# Mutating a minibinder against a Rhodococcus Ig-like domain

The target is an Ig-like domain-containing protein from Rhodococcus, possibly a single domain of it: MPATAAVVPTEVNLSAASVRNAVTIKIDNTSSNWIQCTWVANRDTAPAYTYAGYMNIQPKSVGTNDREIADGNYNVMWKCAIAEGELGPQGQWGTPGMACPSTHEEYPFEVGARATGSTGSVSFGFGS

The starting design is a 91-residue minibinder: MKITLSKEDLERILESGSSAPPIIFDVTDYILFKLQEKNGKPLSEQTQEKISRAIEEFAQSLAEAMDESEDGSVSPEELAKLIKKFKEKLD

A model of the two together, with the target as the first chain:
Amino acid sequence: MPATAAVVPTEVNLSAASVRNAVTIKIDNTSSNWIQCTWVANRDTAPAYTYAGYMNIQPKSVGTNDREIADGNYNVMWKCAIAEGELGPQGQWGTPGMACPSTHEEYPFEVGARATGSTGSVSFGFGS
Amino acid sequence: MKITLSKEDLERILESGSSAPPIIFDVTDYILFKLQEKNGKPLSEQTQEKISRAIEEFAQSLAEAMDESEDGSVSPEELAKLIKKFKEKLD
Repeated sequence: MPATAAVVPTEVNLSAASVRNAVTIKIDNTSSNWIQCTWVANRDTAPAYTYAGYMNIQPKSVGTNDREIADGNYNVMWKCAIAEGELGPQGQWGTPGMACPSTHEEYPFEVGARATGSTGSVSFGFGS
Repeated sequence: MKITLSKEDLERILESGSSAPPIIFDVTDYILFKLQEKNGKPLSEQTQEKISRAIEEFAQSLAEAMDESEDGSVSPEELAKLIKKFKEKLD
């Protein structure tokens, strides 16, 4: 119920990238604010795995957390809030149920999908 | 750390979440909000690393506790124990 300043939703964005099980969670802060961020990646299928982290990110800066994450499909829930020394709600970015108001949808990503194994035979439809 | 969640607070947190992520966010948001309140500025790299590790350990411990329980939930008492361990890692 306290009023929060409107934020520009596209100024803070989370993404995830993996090379096999090595995952980098990245939050790109293009706003002019210091932000504190929490993220949780939860596996969609059994067995359940939960990974999480925290970042404090300077204005106009990128934060990253690196994790070894088990194979699977994940949805990342996250929230970043302006890090001020004053009491009360501040501007927020993030996903439903985490940020209020939310500015993003949960971030889906897959870990450990095999690059195709080498395939020695590939047929092209242009044989002579 | 002087941040305390009452039994009523714990029960409300548990009512709002039927899975681990909402609970993780509610607990960590409250604790981190109070830390932000005191500092308002970037924490040292060492402190950030400590916080990040503590959050992940809390998140994993909570998920494990929920998986091991008969109905996939945790009691307010178990949540309080996990929160105590989390706070100890921040001290």

The site lies mostly on the target's strands, with loops at its edges. Binder helix 2 lies across target T38, V40, M77 and K79, and the following loop reaches target W34. Binder helix 3 runs along the target strand from T50 to N56 and also meets target R67.

Every structure and outcome here comes from a model's prediction, and none from an experiment.

## E to L at position 56

With E to L at position 56, the binder's predicted affinity falls sharply. Binder E56, in helix 3, hydrogen-bonds to the backbone of target A52 and forms a salt bridge with target R67. Leucine's side chain can do neither, which may explain why the variant cannot be placed reliably on the target. The starting design stays.

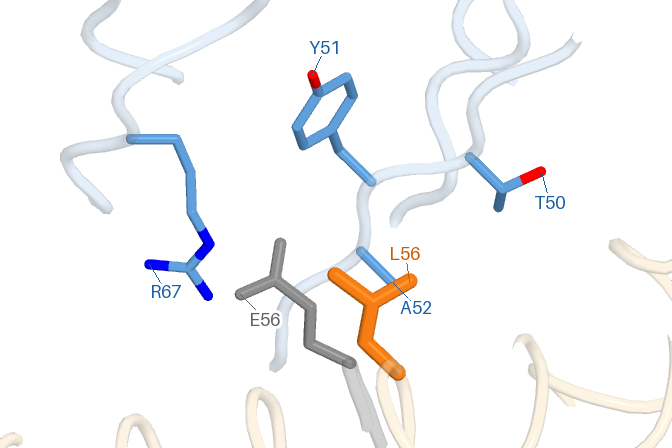
E to L at position 56 near target A52 and R67, with the old side chain gray, the new one orange and target residues blue. Only one of the repeated predictions is pictured each time, with dashes for its possible hydrogen bonds; the discussion ignores those that don't recur across predictions.

## E to Q at position 37

Carrying E to Q at position 37, the binder forms a predicted interaction that roughly matches that of the starting design. Binder E37, in helix 2, has no lasting partner. Glutamine hydrogen-bonds to the backbone of target G85, but the bond between binder Q36 and target Q36 disappears, perhaps cancelling the gain. The mutation is set aside.

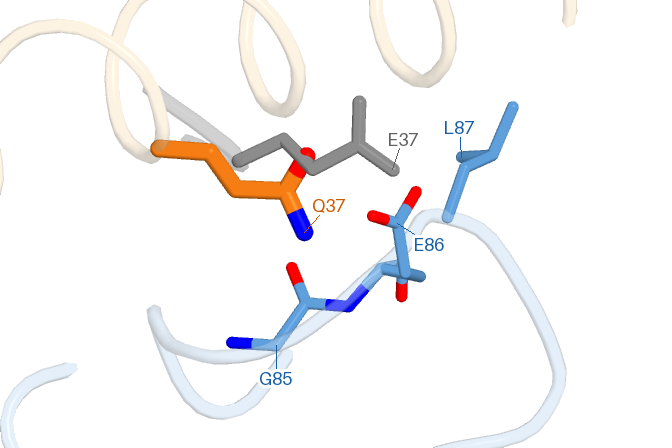
E to Q at position 37, with target G85, E86 and L87.

## D to L at position 29, Q to A at position 60

With D to L at position 29 and Q to A at position 60, the modelled grip is looser than before. Binder L29 rests against target Q36 but gives up the salt bridge to target K79, while binder A60 loses the hydrogen bond to the backbone of target T50. Either loss could be responsible, and neither mutation is kept.

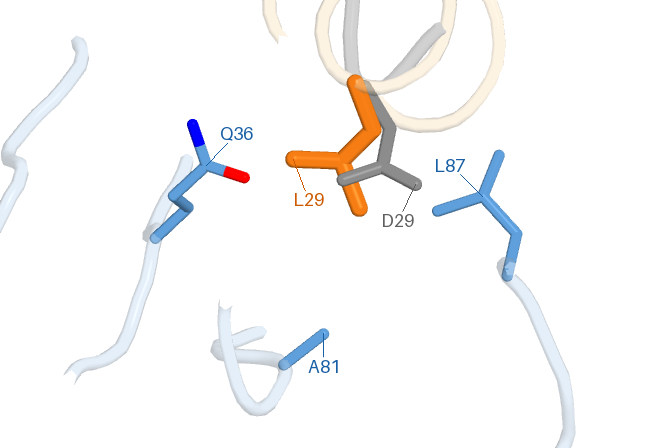
D to L at position 29 near target Q36 and A81, with the old binder laid onto the new pose.

## E to Y at position 56

The predicted effect of E to Y at position 56 on binding is strongly negative. No dependable binding arrangement emerges. Tyrosine can form hydrogen bonds, but it is bulky and uncharged, and apparently cannot replace glutamate between target A52 and R67. Binder E56 remains.

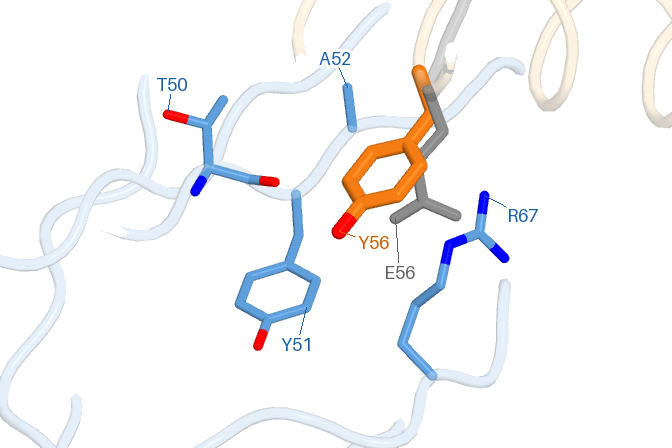
E to Y at position 56, laid onto the earlier pose beside target A52 and R67.

## I to V at position 55

With I to V at position 55, predicted affinity rises. In helix 3, isoleucine leans on target Y54, whereas the shorter valine meets target G53. Hydrogen bonds also appear from binder Q36 to target N56 and from binder S52 to target N65, suggesting that less bulk lets the neighbours settle better. This variant becomes the best design so far.

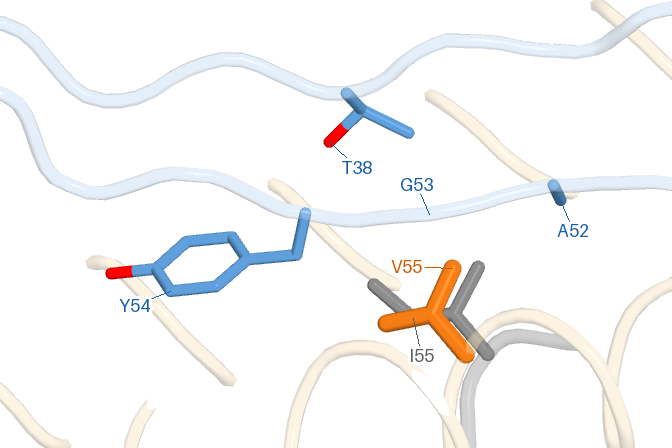
I to V at position 55, with target G53 and Y54.

## I to N at position 24, Q to N at position 48

Carrying I to N at position 24 and Q to N at position 48, the binder is predicted to interact far more weakly than the best design so far. Binder N48 still touches target N56 but lacks glutamine's hydrogen bond to its backbone. In helix 2, binder N24 loses isoleucine's hydrophobic contact with target V40. The binder shifts on the target, possibly through either change, and both are dropped.

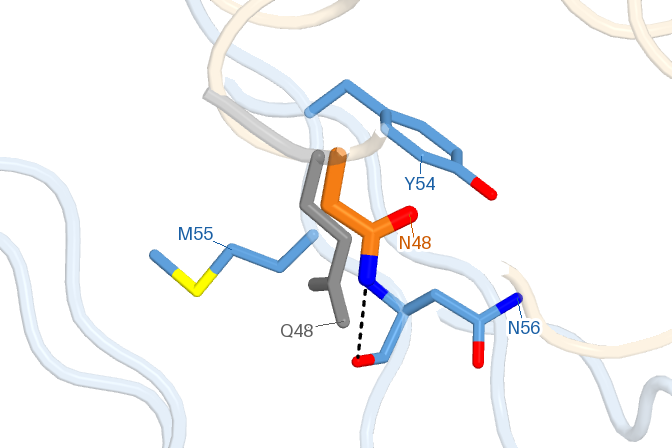
Q to N at position 48, with target Y54, M55 and N56.

## Y to M at position 30, S to R at position 52

With Y to M at position 30 and S to R at position 52, the computed grip is far looser. The variant's placement is uncertain, and it is discarded. Binder Y30 has no regular target contact, whereas binder S52 hydrogen-bonds to target N65, R67 and the Y54 backbone. A long, positive arginine beside target R67 is the likelier problem, though it is not tested alone.

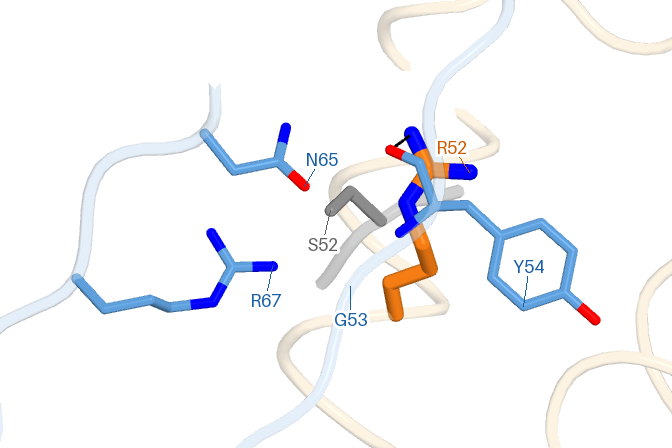
S to R at position 52, with target Y54, N65 and R67.

## Y to F at position 30

The expected effect of Y to F at position 30 on binding is about neutral. Neither ring holds a contact with the target from this spot in helix 2, so the hydroxyl probably matters little. Binder Y30 stays.

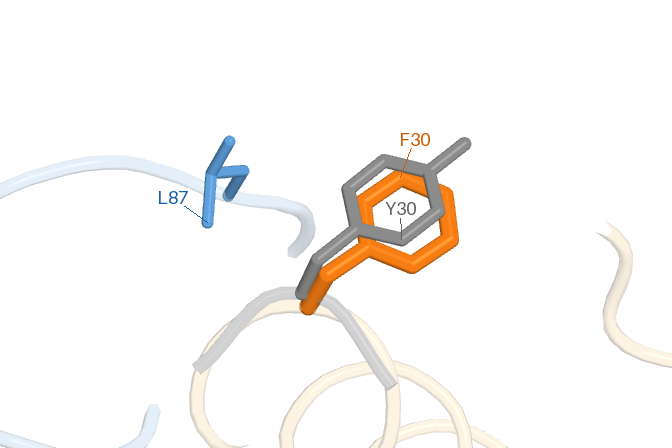
Y to F at position 30, with target L87.

## T to N at position 28, S to Q at position 52

With T to N at position 28 and S to Q at position 52, predicted affinity drops steeply. Binder T28 only grazes target T38, while binder S52 sits against target Y54. Glutamine is polar like serine but may be too long for that space. With no trustworthy model of the complex, the cause stays open, and the pair is dropped.

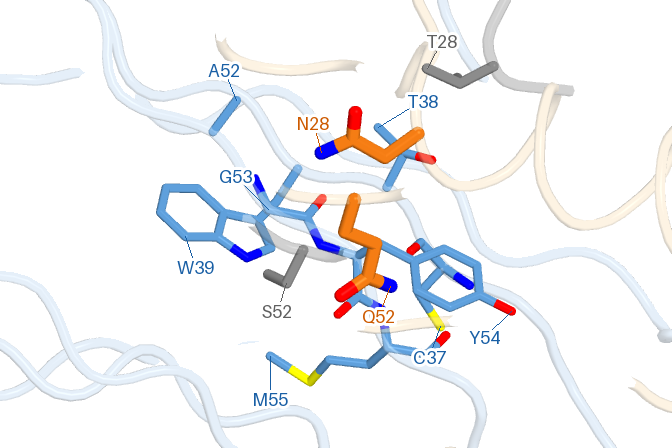
S to Q at position 52 and T to N at position 28, laid onto the earlier pose near target T38, G53 and Y54.

## D to Q at position 29, E to F at position 56

Carrying D to Q at position 29 and E to F at position 56, the binder forms a much weaker predicted interaction. The mutations remove the charges that pair with target K79 and R67, and the binder finds no clear seat. Earlier variants suggest that losing binder E56 could be enough. Neither mutation goes forward.

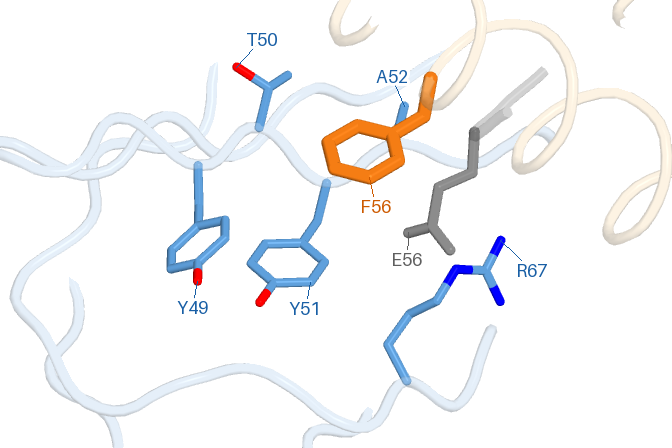
E to F at position 56, with target Y51, A52 and R67.

## R to K at position 53

With R to K at position 53, the modelled grip is hardly tighter or looser than before. Lysine loses arginine's hydrogen bond to the backbone of target D66. Both side chains, however, lie against target R67 and put a positive charge beside it, which may explain the similar result. Binder R53 stays.

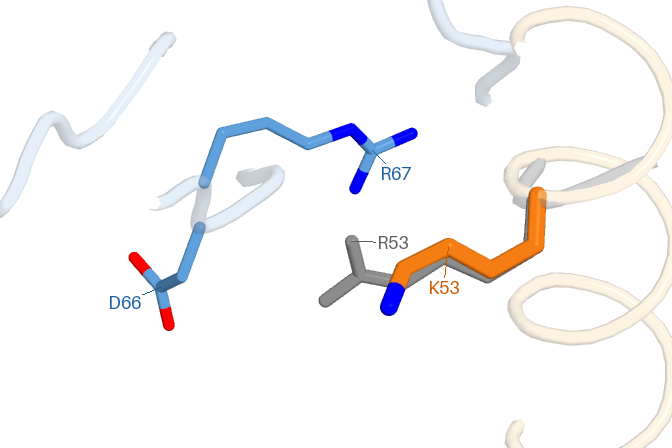
R to K at position 53, with target D66 and R67.

## E to D at position 37, I to Q at position 51

The computed effect on binding of E to D at position 37 and I to Q at position 51 is roughly neutral. Binder D37 loses only a glancing touch with target E86, and binder Q51 rests on target Y54 as isoleucine does. Binder F25 sheds some packing, while binder P21 gains target V40. The pair seems tolerated but is not adopted.

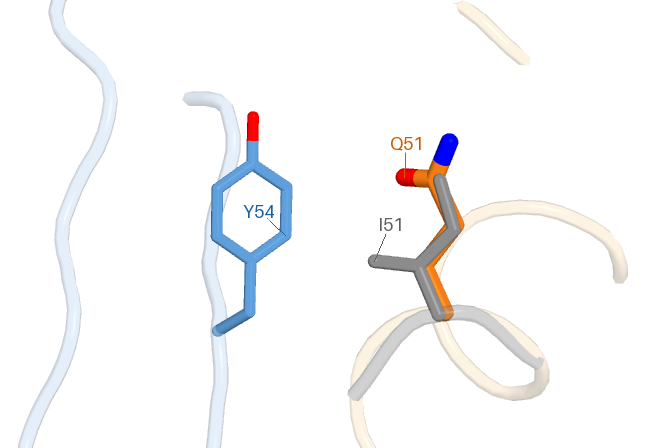
I to Q at position 51, with target Y54.

## K to F at position 41

With K to F at position 41, predicted affinity rises. Lysine in this binder loop only brushes target W34, but phenylalanine nestles against target W34, Q36, N56 and A83. The backbone of binder L43 also gains a hydrogen bond to target N56, as binder Q36 loses its own. The flat ring probably covers this patch better than a flexible, charged chain. This is now the best design so far.

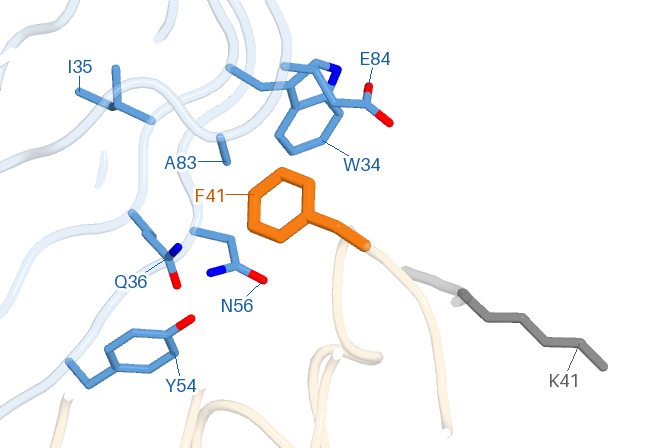
K to F at position 41 near target W34, Q36, N56 and A83, with the old binder laid onto the new pose.

## P to V at position 42, R to N at position 53

Carrying P to V at position 42 and R to N at position 53, the binder is expected to interact more weakly than the best design so far. Binder V42 keeps target W34 but loses target N56, and binder N53 scarcely reaches target R67. Binder F41 also loses some packing, so proline's rigidity may help shape the loop, although either mutation could contribute. Both are rejected.

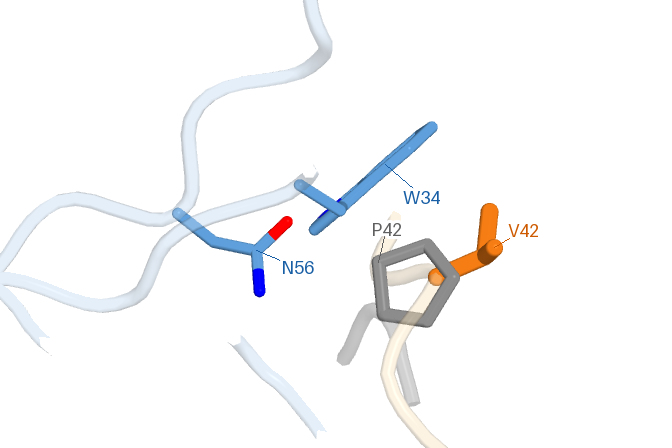
P to V at position 42, with target W34 and N56.

## R to K at position 53, alongside binder F41

When R to K at position 53 is made with binder F41 present, the predicted grip is much as before. This time lysine loses contact with target R67, suggesting that arginine's packing there, offset by like charges, brings little net benefit. The mutation is again left out.

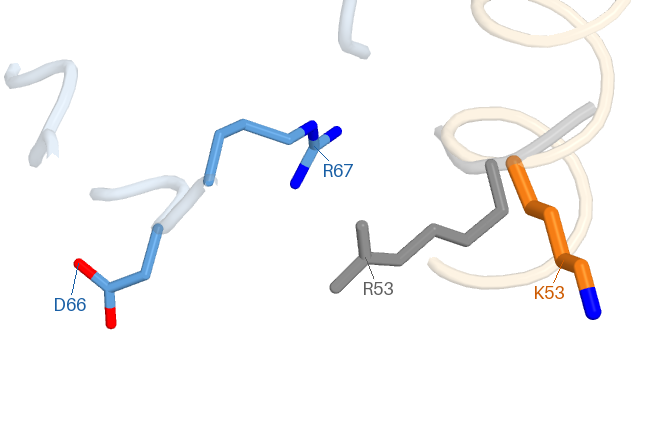
R to K at position 53, beside target D66 and R67.

## S to D at position 52, E to V at position 56

The predicted effect on binding of S to D at position 52 and E to V at position 56 is strongly negative. Binder D52 keeps the bond to the target Y54 backbone and forms a salt bridge with target R67, but loses target N65. Binder V56 merely skims target A52 and R67. A salt bridge from another position apparently cannot replace the original network, and the variant is discarded.

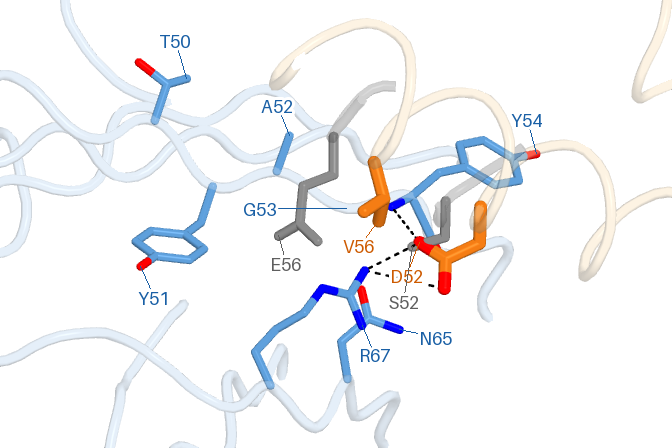
S to D at position 52 and E to V at position 56, with target A52, Y54, N65 and R67.

## L to E at position 32, F to Y at position 41

With L to E at position 32 and F to Y at position 41, predicted affinity stays about where it was. Binder E32 keeps leucine's contact with target Y54 and adds hydrogen bonds to target Y54 and N56. Binder Y41 retains only target W34 from phenylalanine's patch. Gains and losses may balance, and the pair is not carried forward.

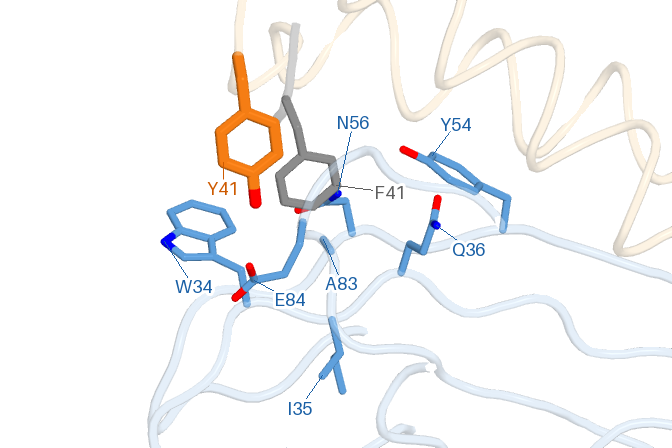
F to Y at position 41, with target W34, Q36, N56 and A83.

## F to M at position 25, R to Y at position 53

Carrying F to M at position 25 and R to Y at position 53, the binder forms a stronger predicted interaction than the best design so far. Binder M25 keeps target T38, K79 and M98 but gives up target V40 and W78. Binder Y53 lies against target R67 and hydrogen-bonds to it without arginine's like charge. Relieved repulsion, a better fit for flexible methionine, or both could explain the gain. Both mutations are kept.

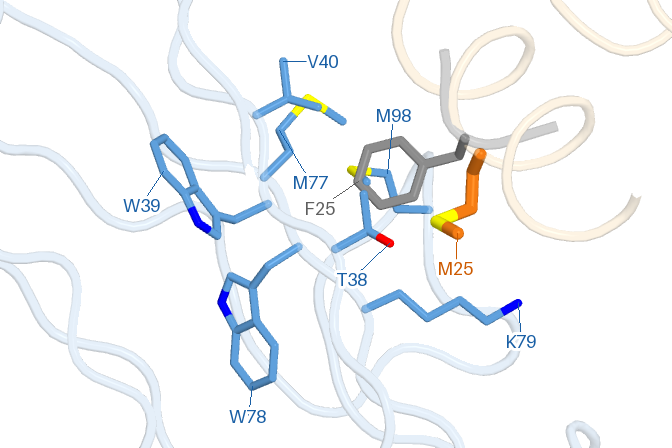
F to M at position 25, with target T38, V40, K79 and M98.

## The final design

This last variant is the best overall: MKITLSKEDLERILESGSSAPPIIMDVTDYILFKLQEKNGFPLSEQTQEKISYAVEEFAQSLAEAMDESEDGSVSPEELAKLIKKFKEKLD

It combines F to M at position 25, K to F at position 41, R to Y at position 53 and I to V at position 55. It is predicted to bind far better than the starting design, and its interface is modelled with confidence.

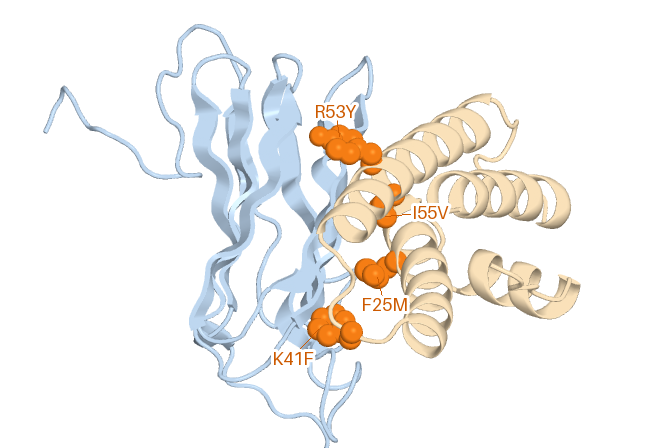
The whole final complex, with the target pale blue, the binder pale orange and side chains that differ from the start as orange spheres.

## What this target wants from a binder

In binder helix 3, the predictions most clearly favor glutamate at position 56, linking the target A52 backbone to target R67. They also favor a small serine at 52, though that evidence comes from paired mutations, and valine over isoleucine at 55. Binder Q48 and Q60 add hydrogen bonds along the target's backbone.

In the binder loop, they favor phenylalanine at 41 against the patch around target W34, probably supported by proline at 42. In helix 2, the favored design has hydrophobic side chains at 24 and 25, and aspartate at 29 facing target K79. Methionine at 25 and tyrosine at 53 are supported only as a pair.

The predictions argue against hydrophobic or aromatic replacements at binder position 56 and, less directly, against larger or charged ones at 52. An added hydrogen bond or salt bridge does not by itself ensure better predicted binding, so the favored approach is to preserve the polar network and refine the packing around it.